The antibody Fv covered a patch of loops, helix and strand on a Streptomyces tail terminator, where acidic and other polar side chains lay among aromatic ones. Every structure and outcome here was computed, and none was measured.

Target: MTAYLLPDSEAIVIEAVGVYLDKEFGVKPTIRVAMPNDWYDLFPLVMIRKSSGTARDSNHLDAGVFTVHAFHNSRREASLLARQVRASLKAACTERFRSKSEPGNPGLSHFKEVTGPLYSPGDTQLNHPDVHRFVASYIVHSHR

Starting Fv: VH: QVQLQESGPGLVKPSETLSLTCTVSGFSLTDYSGHWVRQAPGKGLEWLGVIHSDRGTLYNTPFTSRLTISVDTSKNQFSLKLSSVTAADTAVYYCARMSNQTFSHWGQGTLVTVSS VL: EIVLTQSPDFQSVTPKEKVTITCRASQSIGKYLHWYQQKPDQSPKLLIKHASTLESGIPSRFSGSGSGTDFTLTINSLEAEDAATYYCQQSYINPRTFGQGTKLEIK

Predicted starting complex, target first:
């Protein structure tokens, strides 16, 4: 077999973050890959998007960069949510989380912080001054 | 004008599935979330769950295994199914729209009685 | 989960009196506490949003205050049509939760 399909790393990361936020901290924010039209009504909200990444030479490993946005109605709570996501994703990678929802039960294996959570309110705060956002970037490896 | 209206059977037998539909007008379910809230006779309000504009769902913890909320955006309707009902599920069921984190608009409510 | 505890559960009041209802949250929820009025056989009606902002069309005798864990709904000169059950509700975290309700009756 010469062709190899890498798993959907965004889906694995979203699942892992949800599982570990609940397991480690007892929190259940809304977790999405894009901002829905009713985003303001979804708080606390975590948006996770793969922003770059490469397959390794063996084609068994996807080294992705994920940008995490943590939204809440207070700055303190948005900061806490961002730090909880960081801890959850790190734990998932350390424990070699295996997806239950993706075919073949793909897993996570490596965690590296590129940029830690930084306050970044963005354009959304112009129309919603009670919206606070922290943004971070992490390298996460996914594999079958 | 924003309106919501519940419909469905008023009587459901124990162990069966309670099924309700909310028909909305004056807004699109592709732009707003639809919520279900119930109230047992003589009791307070209990939030059941939500379907968001992107069709993602979130259910209150006691209902995670029994509740399904779905949407048909072409009909501007969202629905509730609650499986394995008991007498404790007897309540007035409301649908509601959230805006600015408040339940600004409610249906009139429909009583569902779970009885043999 | 955030538990909202209202006080009192029930109050019998004379018209034109000032009525105060409290709601206490089990943890800080900032200003993300809302008040609803429900008359017999009716749907809930939004009164106060974000602790203190009066909803359009609601009489000015209603007011709200508080932040963090302690919130108050005030009716400054009770009228007969204000006989109802009042609920607080939080939107700070999931699941959204309601207080147990405060029933006001007219003497």
């Amino acid at each position: 077999m010469t062709a190899y399909l890498l798993p959907d790393s965004e889906a694995i990361v979203i699942e892992a973050v949800g599982v570990y936020l609940d397991k480690e901290f007892g929190v259940k924010p809304t977790i999405r890959v894009a901002m829905p039209n009713d985003w303001y009504d979804l708080f606390p909200l975590v948006m996770i998007r793969k922003s770059s990444g490469t397959a390794r030479d063996s084609n068994h490993l996807d080294a992705g960069v994920f940008t995490v946005h943590a939204f809440h109605n207070s700055r303190r709570e948005a900061s806490l949510l961002a730090r909880q996501v960081r801890a959850s994703l790190k734990a998932a990678c350390t424990e070699r989380f295996r997806s239950k929802s993706e075919p073949g039960n793909p897993g996570l294996s490596h965690f590296k912080e590129v940029t830690g959570p930084l306050y970044s309110p963005g354009d959304t705060q112009l129309n919603h001054p009670d919206v606070h956002r922290f943004v971070a970037s992490y390298i996460v490896h996914s594999h079958r | 004008q924003v309106q919501l209206q519940e419909s469905g059977p008023g009587l459901v037998k124990p162990s069966e599935t309670l099924s309700l539909t909310c028909t909305v007008s004056g807004f699109s379910l592709t732009d707003y979330s639809g919520h279900w809230v119930r109230q047992a006779p003589g009791k307070g309000l209990e939030w059941l769950g939500v379907i968001h504009s992107d069709r993602g769902t979130l259910y209150n913890t006691p209902f995670t295994s029994r509740l399904t909320i779905s949407v048909d955006t072409s009909k501007n309707q969202f629905s509730l199914k609650l499986s394995s009902v008991t007498a404790a599920d007897t309540a007035v069921y409301y649908c509601a729209r959230m805006s600015n984190q408040t339940f600004s608009h409610w249906g009139q409510g429909t009583l569902v009685t779970v009885s043999s | 989960e955030i538990v909202l505890t209202q006080s009192p559960d029930f109050q019998s009041v004379t018209p034109k009196e000032k009525v105060t209802i409290t709601c206490r949250a089990s943890q800080s929820i900032g200003k993300y506490l809302h008040w609803y009025q429900q008359k017999p056989d009716q749907s809930p009606k939004l009164l106060i949003k974000h602790a203190s902002t009066l909803e359009s069309g609601i009489p000015s005798r209603f007011s709200g205050s508080g932040s963090g864990t302690d919130f108050t709904l005030t009716i400054n000169s009770l009228e007969a049509e204000d006989a109802a059950t009042y609920y607080c509700q939080q939107s700070y975290i999931n699941p959204r939760t309601f207080g147990q309700g405060t029933k006001l009756e007219i003497k």

Numbering runs sequentially along each chain. Each candidate was built on, and compared with, the incumbent, the best design so far.

### Candidate 1: H2 and H3

Heavy p.Ser53Asp + heavy p.Gln101His ranked far worse. Ser53 had hydrogen-bonded to target Asn37 and Asp38, and Gln101 to target Tyr40, Asp41 and Asn73. No reliable pose emerged. The new carboxylate may have repelled Asp38, or histidine may have failed to reproduce glutamine's bonds.

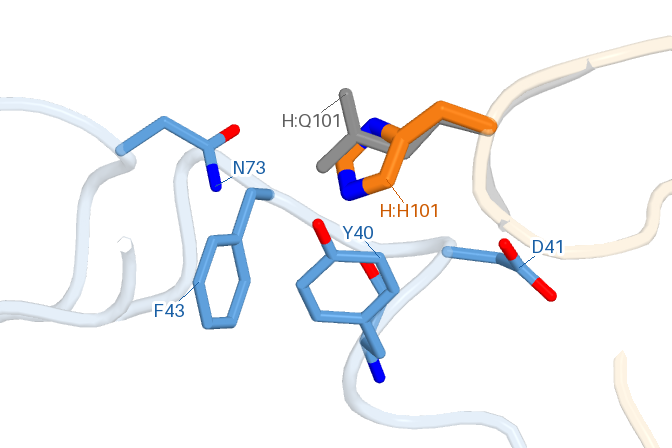
Heavy p.Gln101His overlaid on the earlier pose, with the old side chain gray, the new orange, and target Tyr40, Asp41, Phe43 and Asn73 blue. The close-ups each come from a single predicted structure, whose polar contacts are dashed; the discussion ignores those that don't recur across predictions.

### Candidate 2: L1

Light p.Gly30Leu was predicted to boost binding and became the incumbent. Glycine had made no lasting contact, whereas leucine rested against target Ser74, probably burying more surface at the rim.

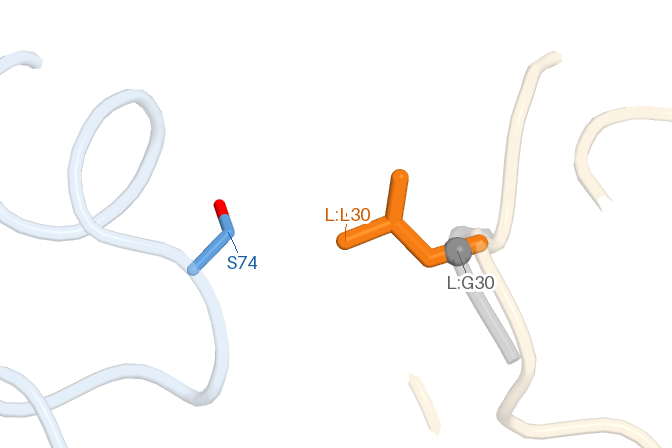
Light p.Gly30Leu beside target Ser74.

### Candidate 3: L1

Light p.Tyr32Gln gave a predicted loss. Like tyrosine, glutamine lay against target Asn73 and hydrogen-bonded to target Asp130, so the contacts did not explain the drop.

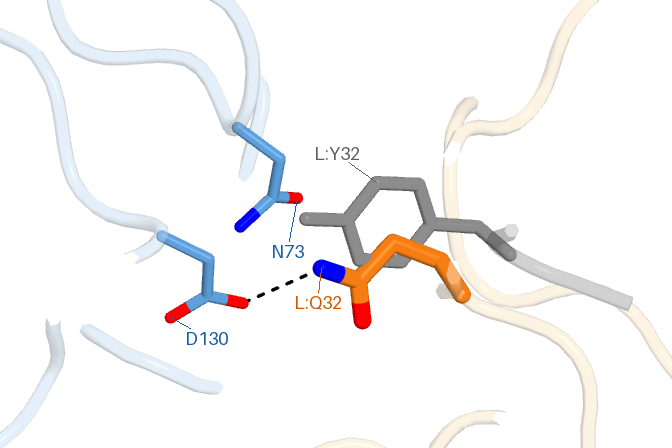
Light p.Tyr32Gln with target Asn73 and Asp130.

### Candidate 4: H1 and L3

Heavy p.Thr30His + light p.Arg96Met was predicted to bind worse, and its placement was uncertain. Thr30 had bonded to target Asn37 through its own backbone, while Arg96 had hydrogen-bonded to the backbone of target Asp41 and Phe43. Methionine's side chain cannot donate such bonds, a plausible cost that was not tested separately.

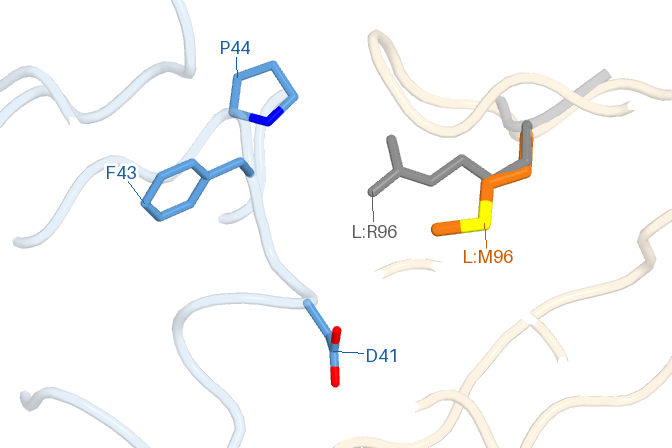
Light p.Arg96Met near target Asp41, Phe43 and Pro44.

### Candidate 5: H2 and L3

A large predicted loss followed heavy p.Thr57Asp + light p.Ser91Met. Thr57 had only grazed target Arg32, and Ser91 target Phe43. Such marginal contacts left it unclear why the candidate found no dependable pose.

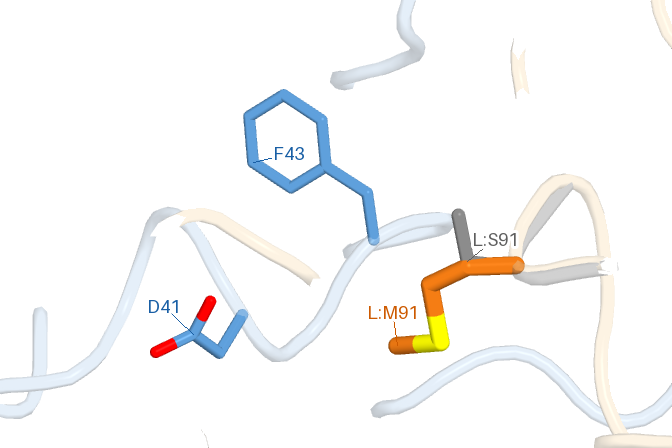
Light p.Ser91Met overlaid on the earlier pose, near target Asp41 and Phe43.

### Candidate 6: H1 and H3

Heavy p.Ser33Gly + heavy p.Asn100Asp ranked better, and both replacements were kept. Heavy position 33 still brushed target Asp38, and position 100 retained its backbone bond to target Asp41.

Elsewhere, light Lys31 gained a salt bridge to target Asp130, and the backbones of light Ser91 and Tyr92 bonded to target Asn73. Hydrogen bonds from heavy Thr30 and Ser53 to target Asn37, and from heavy His52 to target Asp38, disappeared. The Fv may have shifted toward its light chain, through either replacement or both.

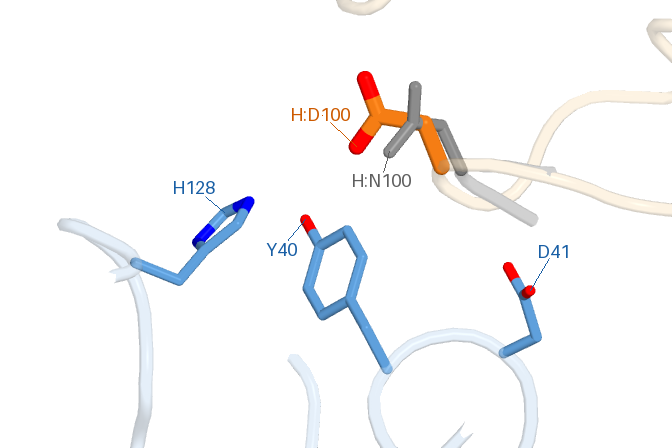
Heavy p.Asn100Asp with target Tyr40, Asp41 and His128.

### Candidate 7: L1

Light p.Ile29Val was predicted to diminish binding. Neither residue touched the target consistently, so any cause was presumably indirect, such as looser packing beneath the loop.

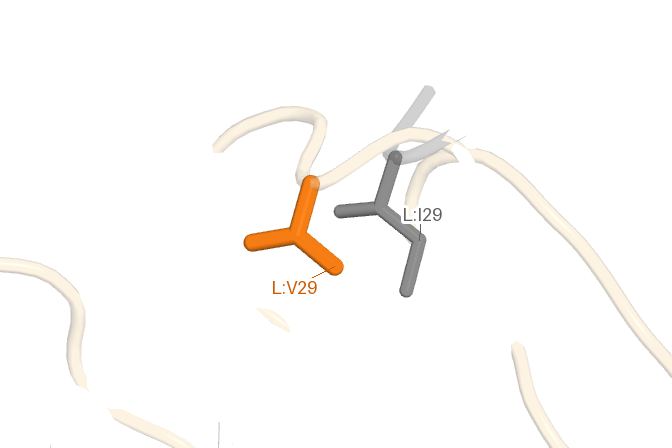
Light p.Ile29Val, with no target residue close enough to draw.

### Candidate 8: H1 and H2

Heavy p.Tyr32Lys + heavy p.His52Arg ranked far worse and could not be placed reliably. Tyr32 had leaned on target Asp38, and His52 on target Leu42. Flexible cations probably substituted poorly for these rings, despite the nearby acid.

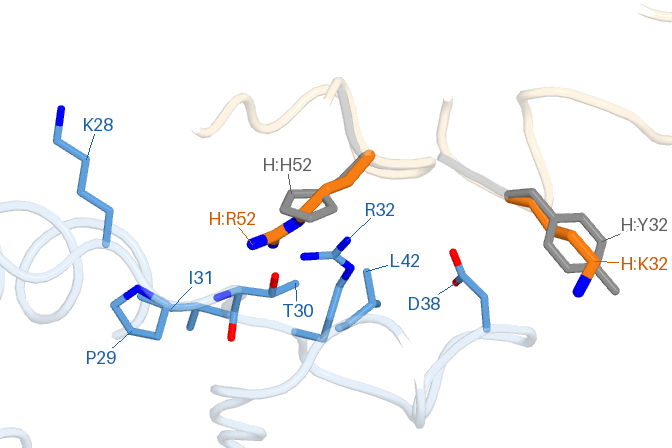
Heavy p.Tyr32Lys + heavy p.His52Arg overlaid on the earlier pose, with target Lys28 through Arg32, Asp38 and Leu42.

### Candidate 9: H1 and H2

Heavy p.Tyr32Asn + heavy p.Asp54Glu was predicted to bind far worse, with no trustworthy pose. The ring against target Asp38 was removed, and the acid that had paired with target Arg32 was lengthened. Lost packing or altered salt-bridge geometry could have been responsible.

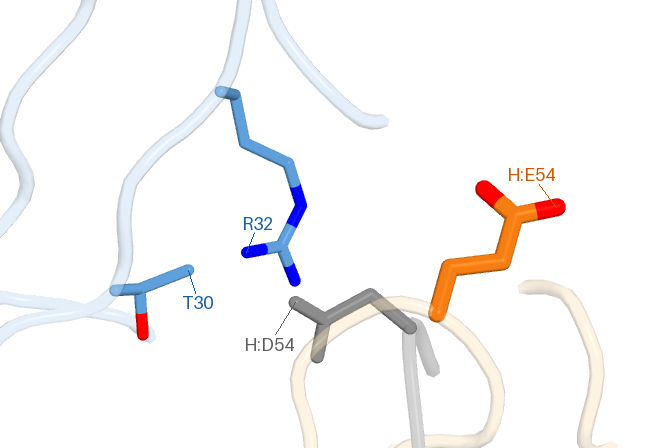
Heavy p.Asp54Glu overlaid on the earlier pose, beside target Thr30 and Arg32.

### Candidate 10: H1 and L3

Heavy p.Asp31Ser + light p.Ser91Phe ranked about level, so the incumbent stayed. Heavy position 31 lost its hydrogen bond to target Asn37, while light position 91 traded a backbone bond to target Asn73 for packing against target Asp41.

The heavy-chain bonds lost in candidate 6 returned, but heavy Asp100 and light Tyr92 lost their backbone bonds, and light Lys31 its salt bridge. These changes apparently cancelled out.

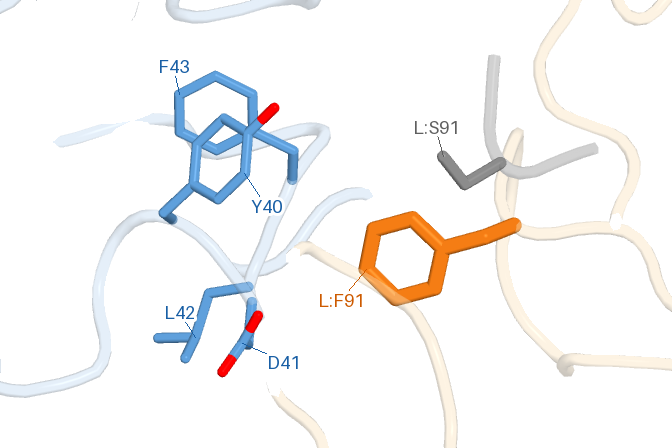
Light p.Ser91Phe with target Tyr40, Asp41, Leu42 and Phe43.

### Candidate 11: H3 and L1

Heavy p.Ser99Trp + light p.Lys31His brought a large predicted loss and an uncertain pose. Ser99 had skimmed target Asp41, where tryptophan may have fitted badly. Mostly neutral histidine was also unlikely to preserve lysine's salt bridge to target Asp130.

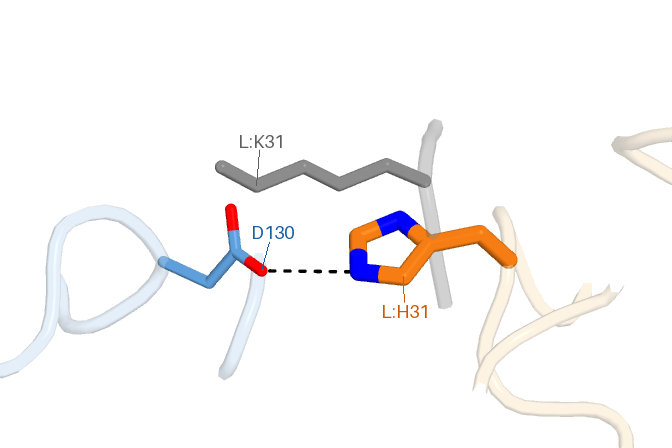
Light p.Lys31His near target Asp130.

### Candidate 12: H2

With heavy p.Ser53Arg + heavy p.Asp54Leu, the Fv ranked far worse and lacked a credible pose. Ser53 had hydrogen-bonded to target Asp38, and Asp54 had paired with target Arg32. Leucine could not supply that charge, and arginine may have been too long for serine's place.

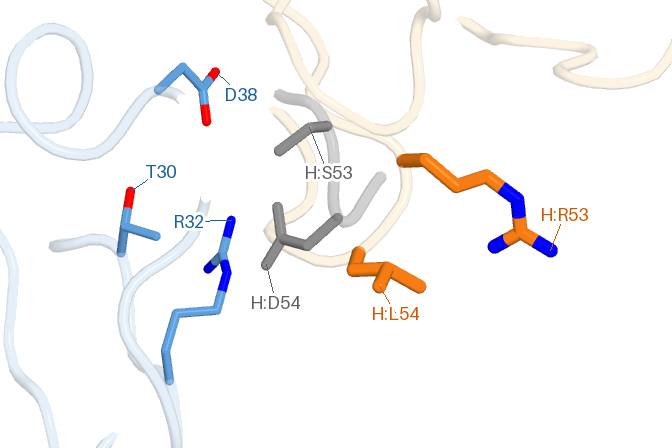
Heavy p.Ser53Arg + heavy p.Asp54Leu overlaid on the earlier pose, with target Thr30, Arg32 and Asp38.

### Candidate 13: L1 and L3

Light p.Tyr32Gln + light p.Pro95Leu was predicted to bind far better and took over as the incumbent. Gln32 stayed against target Asn73 without tyrosine's hydrogen bond to that residue's backbone. Neither proline nor leucine held a target contact. The bonds exchanged in candidate 6 reverted, with the heavy chain's restored and the light chain's lost.

Because p.Tyr32Gln alone had ranked worse, removing proline may have helped by relaxing L3. However, the heavy chain had also changed since candidate 3, so the credit remained uncertain.

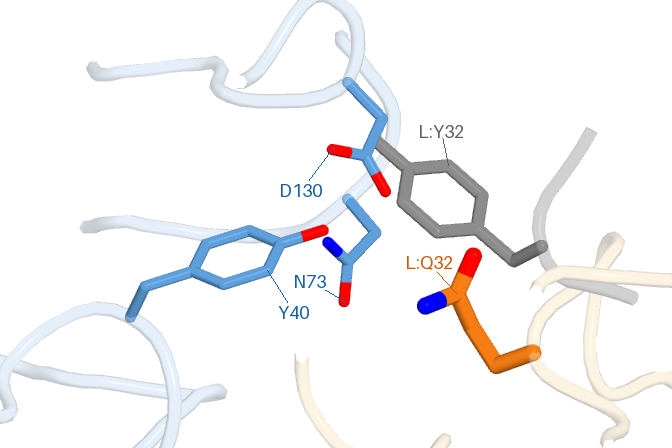
Light p.Tyr32Gln with target Tyr40, Asn73 and Asp130.

### Candidate 14: H3 and L2

Heavy p.Ser99Arg + light p.His50Gln left predicted binding essentially unchanged and was not kept. Arg99, like serine, only brushed target Asp41. Gln50 turned glancing contacts with target Tyr40 and Asp130 into hydrogen bonds, perhaps offset by heavy Gln101 losing its bond to target Asn73.

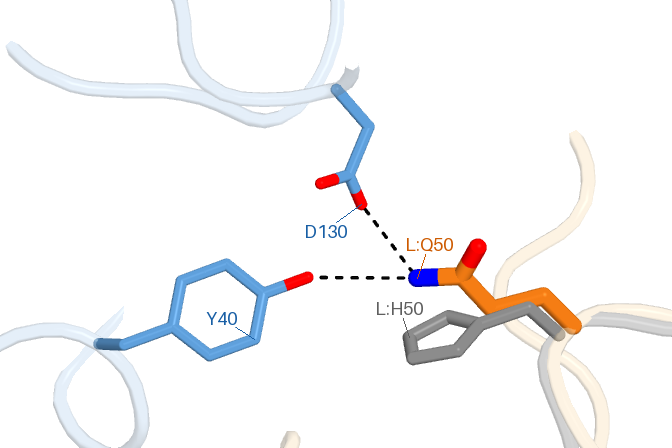
Light p.His50Gln with target Tyr40 and Asp130.

### Candidate 15: H1

Heavy p.Asp31Asn roughly tied with the incumbent, which remained. The hydrogen bond to target Asn37 survived, suggesting that it needed no charge. Light Gln32 gained a bond to target Asp130, while heavy Gln101 lost its bond to target Asn73.

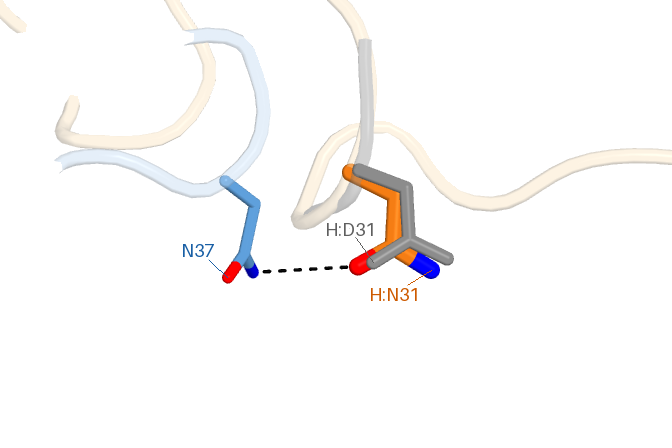
Heavy p.Asp31Asn beside target Asn37.

### Candidate 16: L3

Light p.Tyr92Phe + light p.Asn94Phe was predicted to diminish binding sharply. Phe92 still lay against target His72 and Glu77 but lacked the hydroxyl that had bonded to Glu77. Phe94 gave up asparagine's bond to the backbone of target Lys28 and merely grazed target Phe43 and Pro44. Heavy Asp54 also lost its packing against target Arg32, and heavy Gln101 its bond to target Asn73. Extra hydrophobic surface apparently could not replace the polar contacts.

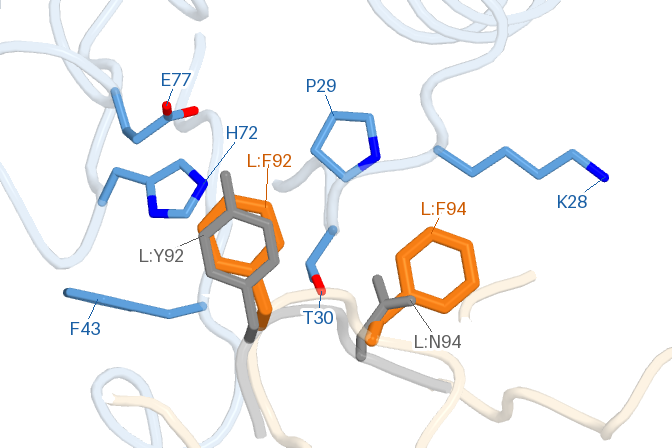
Light p.Tyr92Phe + light p.Asn94Phe with target Lys28, Pro29, Thr30, Phe43, His72 and Glu77.

### The final design and its lessons

Candidate 13 was the overall best and ranked far better than the start. It carried heavy p.Ser33Gly + heavy p.Asn100Asp + light p.Gly30Leu + light p.Tyr32Gln + light p.Pro95Leu.

Final Fv: VH: QVQLQESGPGLVKPSETLSLTCTVSGFSLTDYGGHWVRQAPGKGLEWLGVIHSDRGTLYNTPFTSRLTISVDTSKNQFSLKLSSVTAADTAVYYCARMSDQTFSHWGQGTLVTVSS VL: EIVLTQSPDFQSVTPKEKVTITCRASQSILKQLHWYQQKPDQSPKLLIKHASTLESGIPSRFSGSGSGTDFTLTINSLEAEDAATYYCQQSYINLRTFGQGTKLEIK

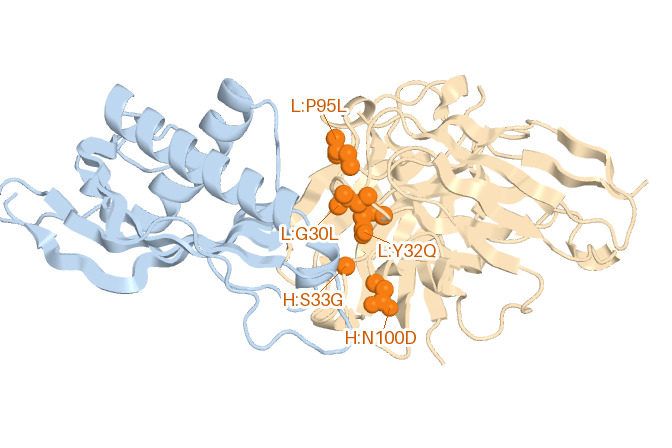
The final complex, with the target pale blue, the binder pale orange and side chains differing from the start as orange spheres.

The predictions favored a closely fitted polar grip on target Asn37 through Asp41. Heavy Gly33, His52 and small Ser53 bonded to Asp38, heavy position 31 reached Asn37 with an acid or an amide, and heavy Asp100, heavy Gln101 and light Arg96 held Asp41 through bonds involving backbone atoms. Alongside, the short acid of heavy Asp54 paired with target Arg32.

On the light chain, they favored leucine at 30, finally resting against target Asn73, isoleucine at 29, Gln32 together with Leu95, and hydrogen-bonding side chains at 92 and 94. They argued against enlarging heavy positions 52 to 54, removing the ring of heavy Tyr32, or stripping polar groups from light 92, 94 and 96, although each of those warnings came from paired replacements.